Mutations in an antibody Fv against a Bacillota DUF2283 protein

The surface covered by this antibody runs from the target's N-terminal tail, rich in arginine and lysine, into a short strand, and takes in nearby loops and helices from the C-terminal part of the chain. The target is a DUF2283 domain-containing protein from Bacillota, and the sequence used may be a single domain of it. All structures and binding effects described here are computed estimates and have yet to be confirmed by experiment.

Target sequence: MSARRRKLTLNYDKEHDVMYVSLGAPKPSYCDDDIEGVLIRRSLESNRLSGVTIMDFSRKTKEQLKRIIPFNLDISELYR

Starting Fv: VH: QVQLLESGGKLVKPGGSLRLSCAASGFDFDDYAMIWIRQAPGKGLEWISYINGGGDNAIYADSLMGRFTISRDNAKNSLYLQMNSLRTEDTAVYYCARESSGLLNKNEVDYYIAHWGQGTLVTVSS VL: DIVMTQSPLSLPVTPGEPASISCRSSQSLLNDDGDTYVEWYLQKPGQSPQLLIYLTSNRASGVPDRFSGSGSGTDFTLKISRVEAEDAGVYYCMQDEEIQLTFGGGTKVEIK

This is the structural model for those sequences.
């Protein structure tokens, strides 16, 4: 089941150009996959999707992120 | 600006089928999850189904017992509900709605259902 | 499925007076991030529902500050500090914690 009805936590590391997106509160997680610099995170405890880490965020396009991110996210929120 | 307009509601006999449509305008349709909610005459609100922006993940109320199918055509800015094996208790106004998002603060985004269509009436009667 | 039970079913109110609507869930809605995903809607006569409150206590855009939401666990409240004539209609709570979204049965607010 995809996580649909969770508040998102966003954290942008400006120095390294990395956007962290968590489903709910950030949890201890591992990287399940790396798709074009978008790291898919899963919870260590539950093995459920916990968020994504977007490397080189300023170089990613809206269309690229819509294709890769595995949960329902209004991508425009990332650019606020 | 955001506009949602349902259509296709009509009188059908029990056991019949019906497809509802929802025309969307005023926003980038494929960026938003869409929802069907119904209301029987004089009764409360009942969630029916949800579909993500891409159309590849759909969720249904357990009470429907697999009789309804949600779909979307992002090229036509349209949402659909295919209803099969209709029963008299399916008589209701059917609303389409758009999931919305907004910042709670600098670092948090929440989701809610802020935009609803006007509804279309489905009557199931012999 | 989580059952949402509203009270009262009907609430006659004199303009200018406060109103309070209760919603109780059949199980705790407290999730692992400490939030409760409860929304409140108003359906005015002849209209579609409109969102008032999300995430228990956040007012939606354009909703007057006379509306406030609160609660935790299983008990949630919508308050209207000074009821106006345009507040008449049916109020619904909804839980958004579980995949199976469920609404309360509604509270009809009537202006006397």
């Amino acid at each position: 089941m995809s996580a649909r009805r969770r508040k998102l936590t966003l954290n942008y590391d400006k120095e390294h150009d990395v956007m962290y997106v968590s489903l709910g509160a950030p949890k201890p997680s591992y990287c399940d996959d790396d798709i074009e610099g978008v790291l898919i995170r899963r919870s260590l405890e539950s093995n459920r999707l916990s968020g994504v880490t977007i490397m080189d965020f300023s170089r990613k396009t809206k269309e690229q992120l819509k294709r890769i991110i595995p949960f329902n996210l209004d991508i425009s929120e990332l650019y606020r | 600006q955001v506009q949602l307009l349902e259509s296709g509601g009509k009188l059908v006999k029990p056991g019949g089928s019906l497809r509802l449509s929802c025309a969307a305008s005023g926003f980038d349709f494929d960026d938003y999850a869409m929802i069907w909610i119904r209301q029987a005459p004089g009764k409360g609100l009942e969630w029916i189904s949800y579909i993500n922006g891409g159309g590849d993940n759909a969720i249904y109320a357990d009470s429907l017992m697999g009789r309804f199918t949600i779909s979307r055509d992002n090229a036509k800015n349209s949402l659909y509900l295919q209803m099969n094996s209709l029963r008299t208790e399916d008589t209701a106004v059917y609303y389409c709605a758009r999931e919305s998002s907004g910042l709670l603060n600098k670092n948090e985004v929440d989701y809610y259902i802020a935009h609803w269509g006007q509804g279309t009436l489905v009557t199931v009667s012999s | 499925d989580i059952v949402m039970t509203q009270s009262p079913l009907s609430l006659p109110v004199t303009p200018g007076e406060p109103a309070s609507i209760s919603c109780r869930s059949s199980q705790s809605l407290l999730n692992d991030d400490g939030d409760t995903y409860v929304e409140w809607y108003l359906q005015k006569p002849g209209q579609s529902p409109q969102l008032l409150i999300y995430l228990t206590s956040n007012r939606a855009s354009g909703v007057p500050d006379r509306f406030s939401g609160s609660g935790s666990g299983t008990d949630f409240t919508l308050k209207i500090s000074r009821v106006e004539a345009e507040d008449a209609g049916v109020y619904y709570c909804m839980q958004d914690e579980e995949i199976q979204l469920t609404f309360g049965g509604g509270t009809k607010v009537e202006i006397k």

Residues are numbered sequentially along each chain, not by an antibody scheme. In the starting model, the backbone of heavy-chain CDR-H3 paired with target Leu8 and Leu10, and acidic residues from both chains faced the basic tail. Each design was built on the parent, meaning the best design up to that point.

The first design changed heavy-chain serine 101 to glycine and light-chain glutamine 100 to lysine, and it ranked far worse. Heavy-chain Ser101 had hydrogen bonded to target Asp74 and Glu77, whereas light-chain Gln100 had no stable contact. The variant could not be placed with confidence. Removing the hydroxyl and loosening CDR-H3 may have contributed, as may adding positive charge near a basic target.

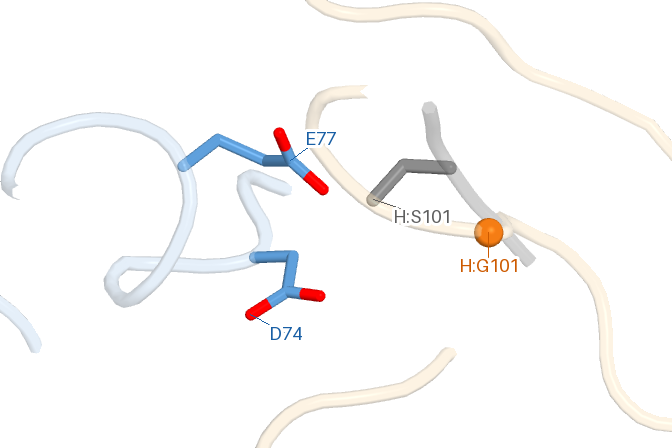
Heavy-chain serine 101 to glycine, overlaid on the parent's pose near target Asp74 and Glu77, with old side chains gray, new ones orange and target residues blue. The close-ups each come from a single predicted structure, whose polar contacts are dashed; a bond that most other predictions lack is treated as absent in the text.

Heavy-chain asparagine 57 to aspartate and leucine 103 to histidine, with light-chain aspartate 35 to alanine, gave a predicted gain. Heavy-chain Asp57 hydrogen bonded to target Ser2, which the asparagine had only grazed. Heavy-chain His103 still lay against target Arg80 and added hydrogen bonding to the side chain and backbone of Glu77, which a leucine side chain cannot offer. These additions apparently outweighed losing the salt bridge from light-chain Asp35 to target Lys7. All three mutations were carried forward as the new parent.

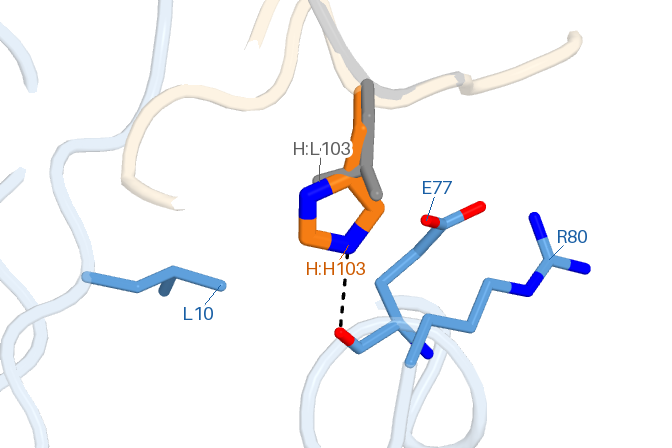
Heavy-chain leucine 103 to histidine, with target Leu10, Glu77 and Arg80.

The next design combined heavy-chain alanine 33 to leucine, tyrosine 50 to asparagine and tyrosine 111 to phenylalanine, for a large predicted loss. In the parent, heavy-chain Tyr50 hydrogen bonded to target Asn72, Ala33 sat at the edge of that same residue, and Tyr111 rested on target Arg5 and Leu8. No reliable pose emerged. Removing tyrosine hydroxyls while adding bulk near target Asn72 may have spoiled the fit.

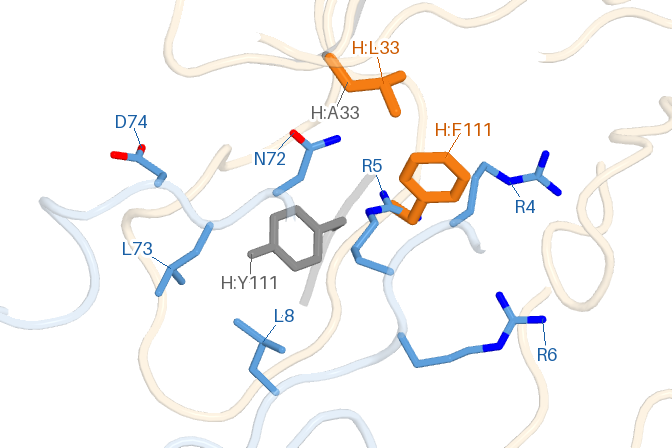
Heavy-chain tyrosine 111 to phenylalanine and alanine 33 to leucine, overlaid on the parent's pose among target Arg5, Leu8 and Asn72.

With heavy-chain serine 101 to tryptophan and glutamate 108 to proline, the Fv was predicted to bind far more weakly. The serine had hydrogen bonded to target Glu77, and the glutamate had formed a salt bridge with target Lys7. The new arrangement was uncertain, but tryptophan may not fit in a serine's space, and proline both removes the charge and constrains the backbone beside the strand pairing.

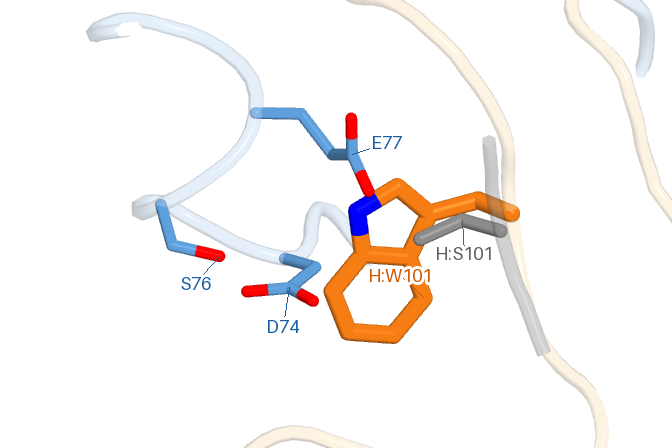
Heavy-chain serine 101 to tryptophan, overlaid on the parent's pose beside target Asp74, Ser76 and Glu77.

Heavy-chain tyrosine 111 to tryptophan, together with light-chain glutamate 97 to leucine and leucine 101 to glutamine, was inferior by the score. All three positions had touched the basic tail: heavy-chain Tyr111 at target Arg5, light-chain Glu97 through a salt bridge to Arg6, and light-chain Leu101 by packing on Arg4. With no dependable model of the variant, the larger ring, the lost charge and the added polarity all remained possible causes.

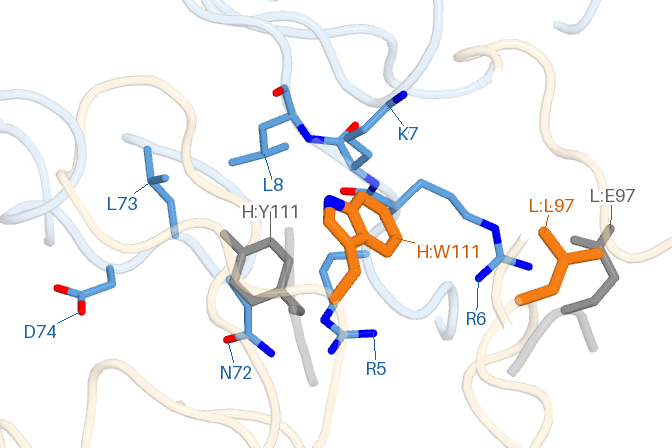
Heavy-chain tyrosine 111 to tryptophan and light-chain glutamate 97 to leucine, overlaid on the parent's pose near target Arg5, Arg6 and Leu8.

Changing heavy-chain aspartate 57 to leucine, alanine 58 to aspartate and serine 101 to alanine was expected to hurt. Neither heavy-chain Leu57 nor Asp58 kept hold of target Ser2. Heavy-chain Ala101 still touched target Glu77 but could not hydrogen bond to it, and light-chain Asp96 and Glu97 lost their bonds to target Arg6. The decline probably reflected this widespread loss of polar contacts.

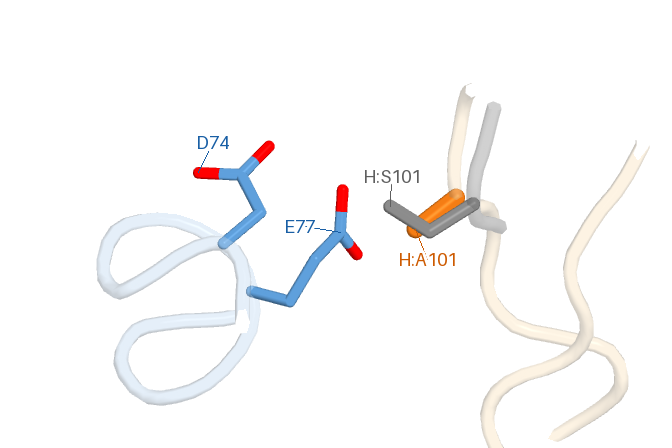
Heavy-chain serine 101 to alanine, with target Asp74 and Glu77.

Heavy-chain tyrosine 112 to phenylalanine and light-chain isoleucine 99 to glutamate left the ranking about level, and the parent was retained. Either heavy-chain ring only brushed target Arg5. Light-chain Glu99 came near target Ser2 and Arg48 without forming a salt bridge, so the extra charge seemed to find no firm partner.

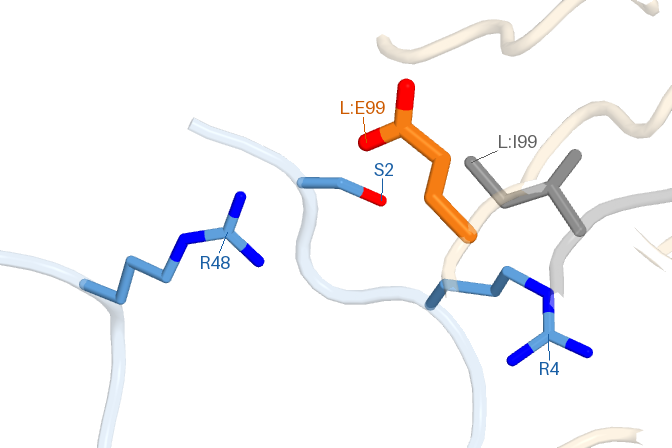
Light-chain isoleucine 99 to glutamate, with target Ser2, Arg4 and Arg48.

A design with heavy-chain histidine 103 to lysine and leucine 104 to aspartate ranked worse. Heavy-chain Lys103 kept the bond to the backbone of target Glu77 but lost the side-chain bond and the packing on Arg80, whose charge it shares. Heavy-chain Leu104 had lain against target Lys7, while the aspartate made no lasting contact. Here the packing appeared to be worth more than an opposite charge.

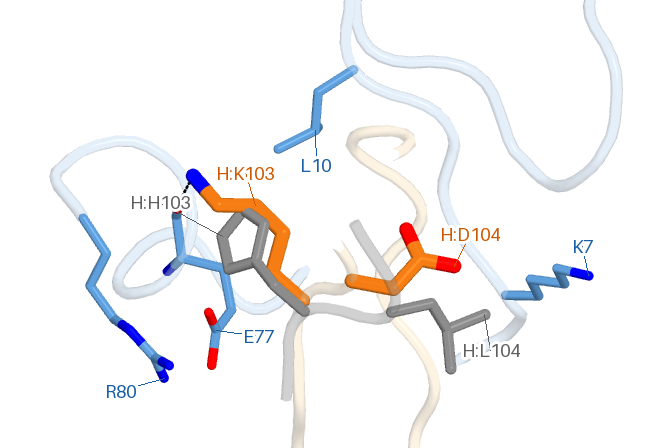
Heavy-chain histidine 103 to lysine and leucine 104 to aspartate, with target Lys7, Glu77 and Arg80.

Heavy-chain tyrosine 50 to arginine, serine 101 to threonine and tyrosine 111 to leucine brought a predicted loss. The original side chains had engaged target Asn72, Glu77 and the Arg5 and Leu8 patch, respectively, and the variant's pose was unresolved. Threonine keeps a hydroxyl but adds a branch, leucine lacks the flat ring, and arginine brings positive charge toward the basic tail. Any of these could have been responsible.

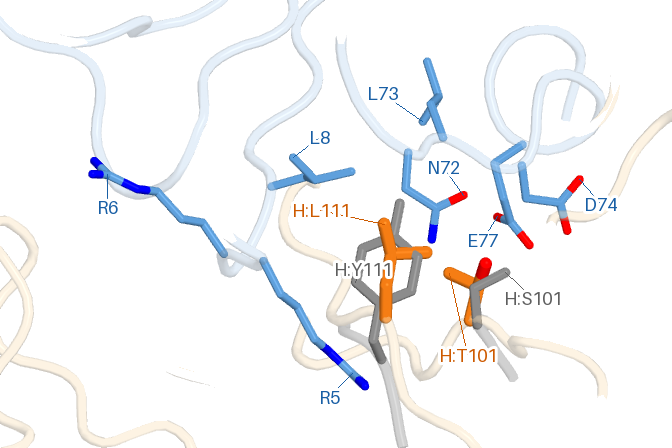
Heavy-chain tyrosine 111 to leucine and serine 101 to threonine, with target Arg5, Leu8, Asn72 and Glu77.

When heavy-chain glycine 53 to serine was paired with light-chain tyrosine 37 to tryptophan, the Fv was predicted to bind more weakly. Heavy-chain position 53 lost its backbone bond to target Asn72. Light-chain Trp37 spread over target Arg5, Arg6 and Lys7 but gave up the tyrosine's hydrogen bond to the Lys7 backbone. Other bonds to target Ser2 and Arg6 also vanished, suggesting that broader packing did not compensate for polar anchoring.

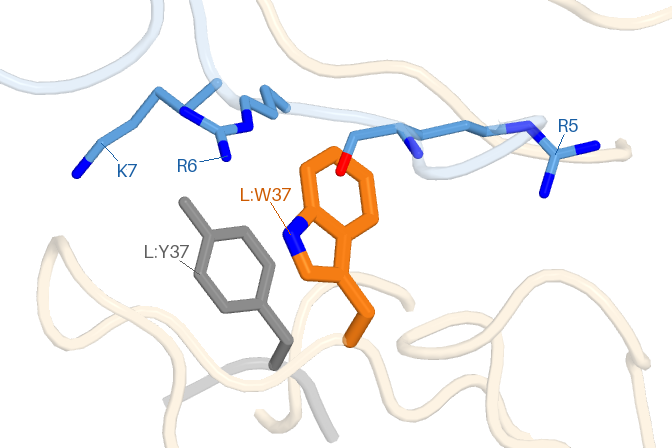
Light-chain tyrosine 37 to tryptophan, with target Arg5, Arg6 and Lys7.

Heavy-chain tyrosine 112 to serine plus light-chain glutamine 100 to glutamate ranked far worse. The tyrosine had scarcely reached target Arg5 and the glutamine had no steady partner, so direct contacts did not explain the result, and the variant's placement was unreliable. Since phenylalanine had been tolerated at heavy-chain 112, a ring there may support the antibody's own structure.

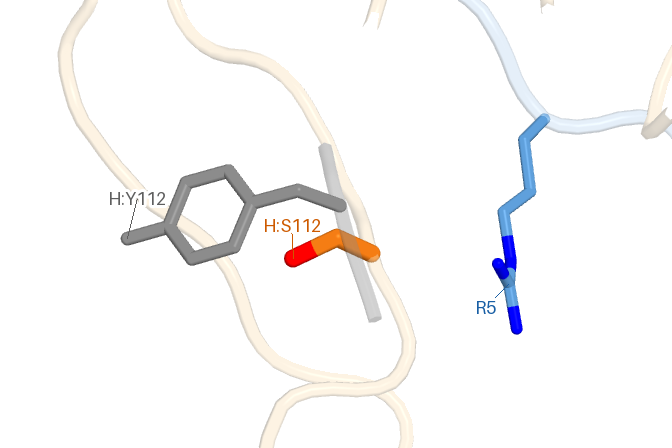
Heavy-chain tyrosine 112 to serine, with target Arg5.

Heavy-chain glycine 53 to serine and aspartate 110 to glycine produced a large predicted gain, and this design became the parent. Heavy-chain Ser53 now hydrogen bonded to target Asn72 in place of the glycine's backbone bond, while position 110 remained at the fringe of target Lys7. These contacts did little to explain the size of the gain. The serine had also appeared in a weaker design, so its value may depend on context, or Gly110 may have let CDR-H3 settle more favorably.

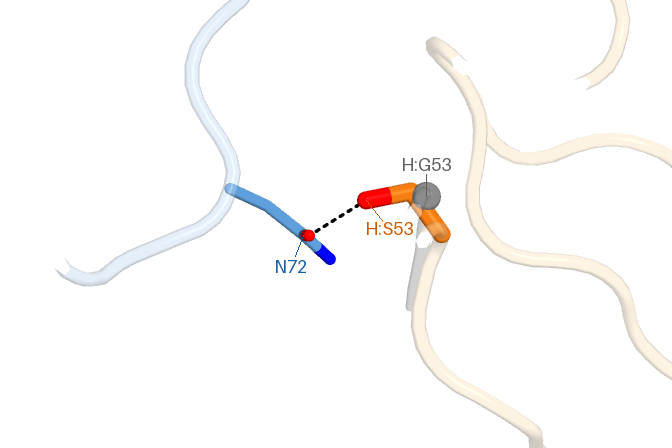
Heavy-chain glycine 53 to serine, with target Asn72.

Heavy-chain glutamate 99 to isoleucine and valine 109 to isoleucine, with light-chain asparagine 31 to glutamine, proved superior by the score and were all carried forward. Heavy-chain Ile109 preserved the backbone pairing and added side-chain packing on target Leu8 to that on Leu10 and Glu77. Heavy-chain Ile99 stayed against target Arg5 without the salt bridge. Hydrogen bonds from light-chain position 31 to target Arg6 and from heavy-chain Ser101 to target Glu77 were lost. Fuller nonpolar packing plausibly outweighed these losses, though no mutation was tested alone.

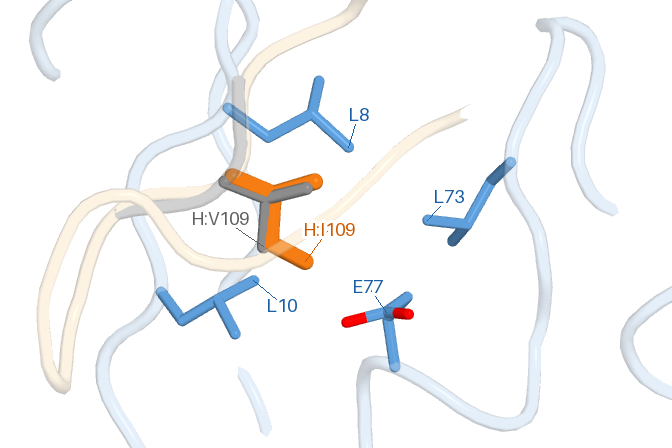
Heavy-chain valine 109 to isoleucine, with target Leu8, Leu10, Leu73 and Glu77.

Light-chain aspartate 33 to asparagine and glutamate 39 to asparagine were expected to hurt greatly. Light-chain Asp33 had formed a salt bridge with target Arg6 and packed on Lys7, Gly24 and Ala25, and light-chain Glu39 had paired with target Arg5. The neutral amides kept almost none of this, and heavy-chain packing on target Arg4 and Arg5 also slipped. These acids probably helped hold the tail in place.

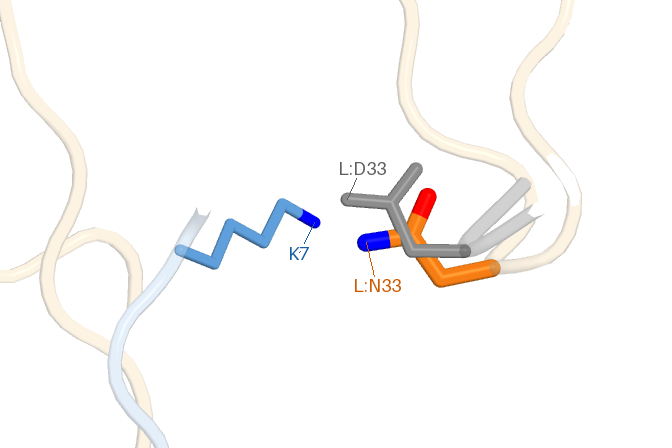
Light-chain aspartate 33 to asparagine beside target Lys7, with the parent overlaid on the variant's pose.

Heavy-chain aspartate 30 to asparagine and aspartate 31 to glutamine made essentially no predicted difference and were not kept. Both salt bridges to target Lys66 disappeared, though heavy-chain Gln31 still packed against it. Removing the close approach between heavy-chain Asp31 and the like-charged target Asp74 may have offset the loss.

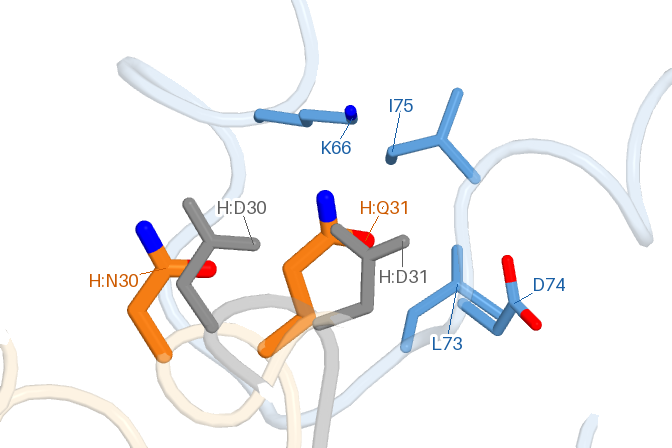
Heavy-chain aspartate 31 to glutamine and aspartate 30 to asparagine, with target Lys66 and Asp74.

The best design carried heavy-chain Ser53, Asp57, Ile99, His103, Ile109 and Gly110 with light-chain Gln31 and Ala35. It ranked far better than the starting Fv, and its interface was predicted with confidence.

Final Fv: VH: QVQLLESGGKLVKPGGSLRLSCAASGFDFDDYAMIWIRQAPGKGLEWISYINSGGDDAIYADSLMGRFTISRDNAKNSLYLQMNSLRTEDTAVYYCARISSGHLNKNEIGYYIAHWGQGTLVTVSS VL: DIVMTQSPLSLPVTPGEPASISCRSSQSLLQDDGATYVEWYLQKPGQSPQLLIYLTSNRASGVPDRFSGSGSGTDFTLKISRVEAEDAGVYYCMQDEEIQLTFGGGTKVEIK

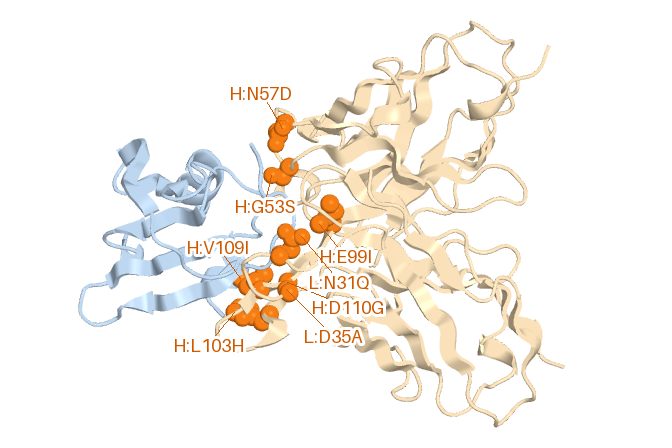
The final complex, with the target pale blue, the binder pale orange and side chains that differ from the start as orange spheres.

The predictions favored a binder that pairs its backbone with target Leu8 and Leu10 and covers them with a branched nonpolar side chain, here heavy-chain Ile109. They also favored acids around the basic tail, particularly the light-chain Asp33 and Glu39 pair at target Arg6 and Arg5, supported by heavy-chain Asp57 at Ser2 and Arg4 and heavy-chain Glu108 at Lys7. Tyrosines at heavy-chain 111 and light-chain 37 combined packing with bonds to the target backbone, and heavy-chain His103 suited target Glu77 and Arg80.

Not every charge appeared necessary, since nonpolar heavy-chain Ile99 and Leu104 could lie along target Arg5 and Lys7, and the salt bridges to Lys66 were dispensable. The predictions disfavored neutralizing light-chain 33 and 39 together, and every design that replaced heavy-chain Tyr50, Ser101 or Tyr111, or removed the ring at heavy-chain 112, ranked lower. Because mutations always came in groups, these preferences for individual positions remain inferences.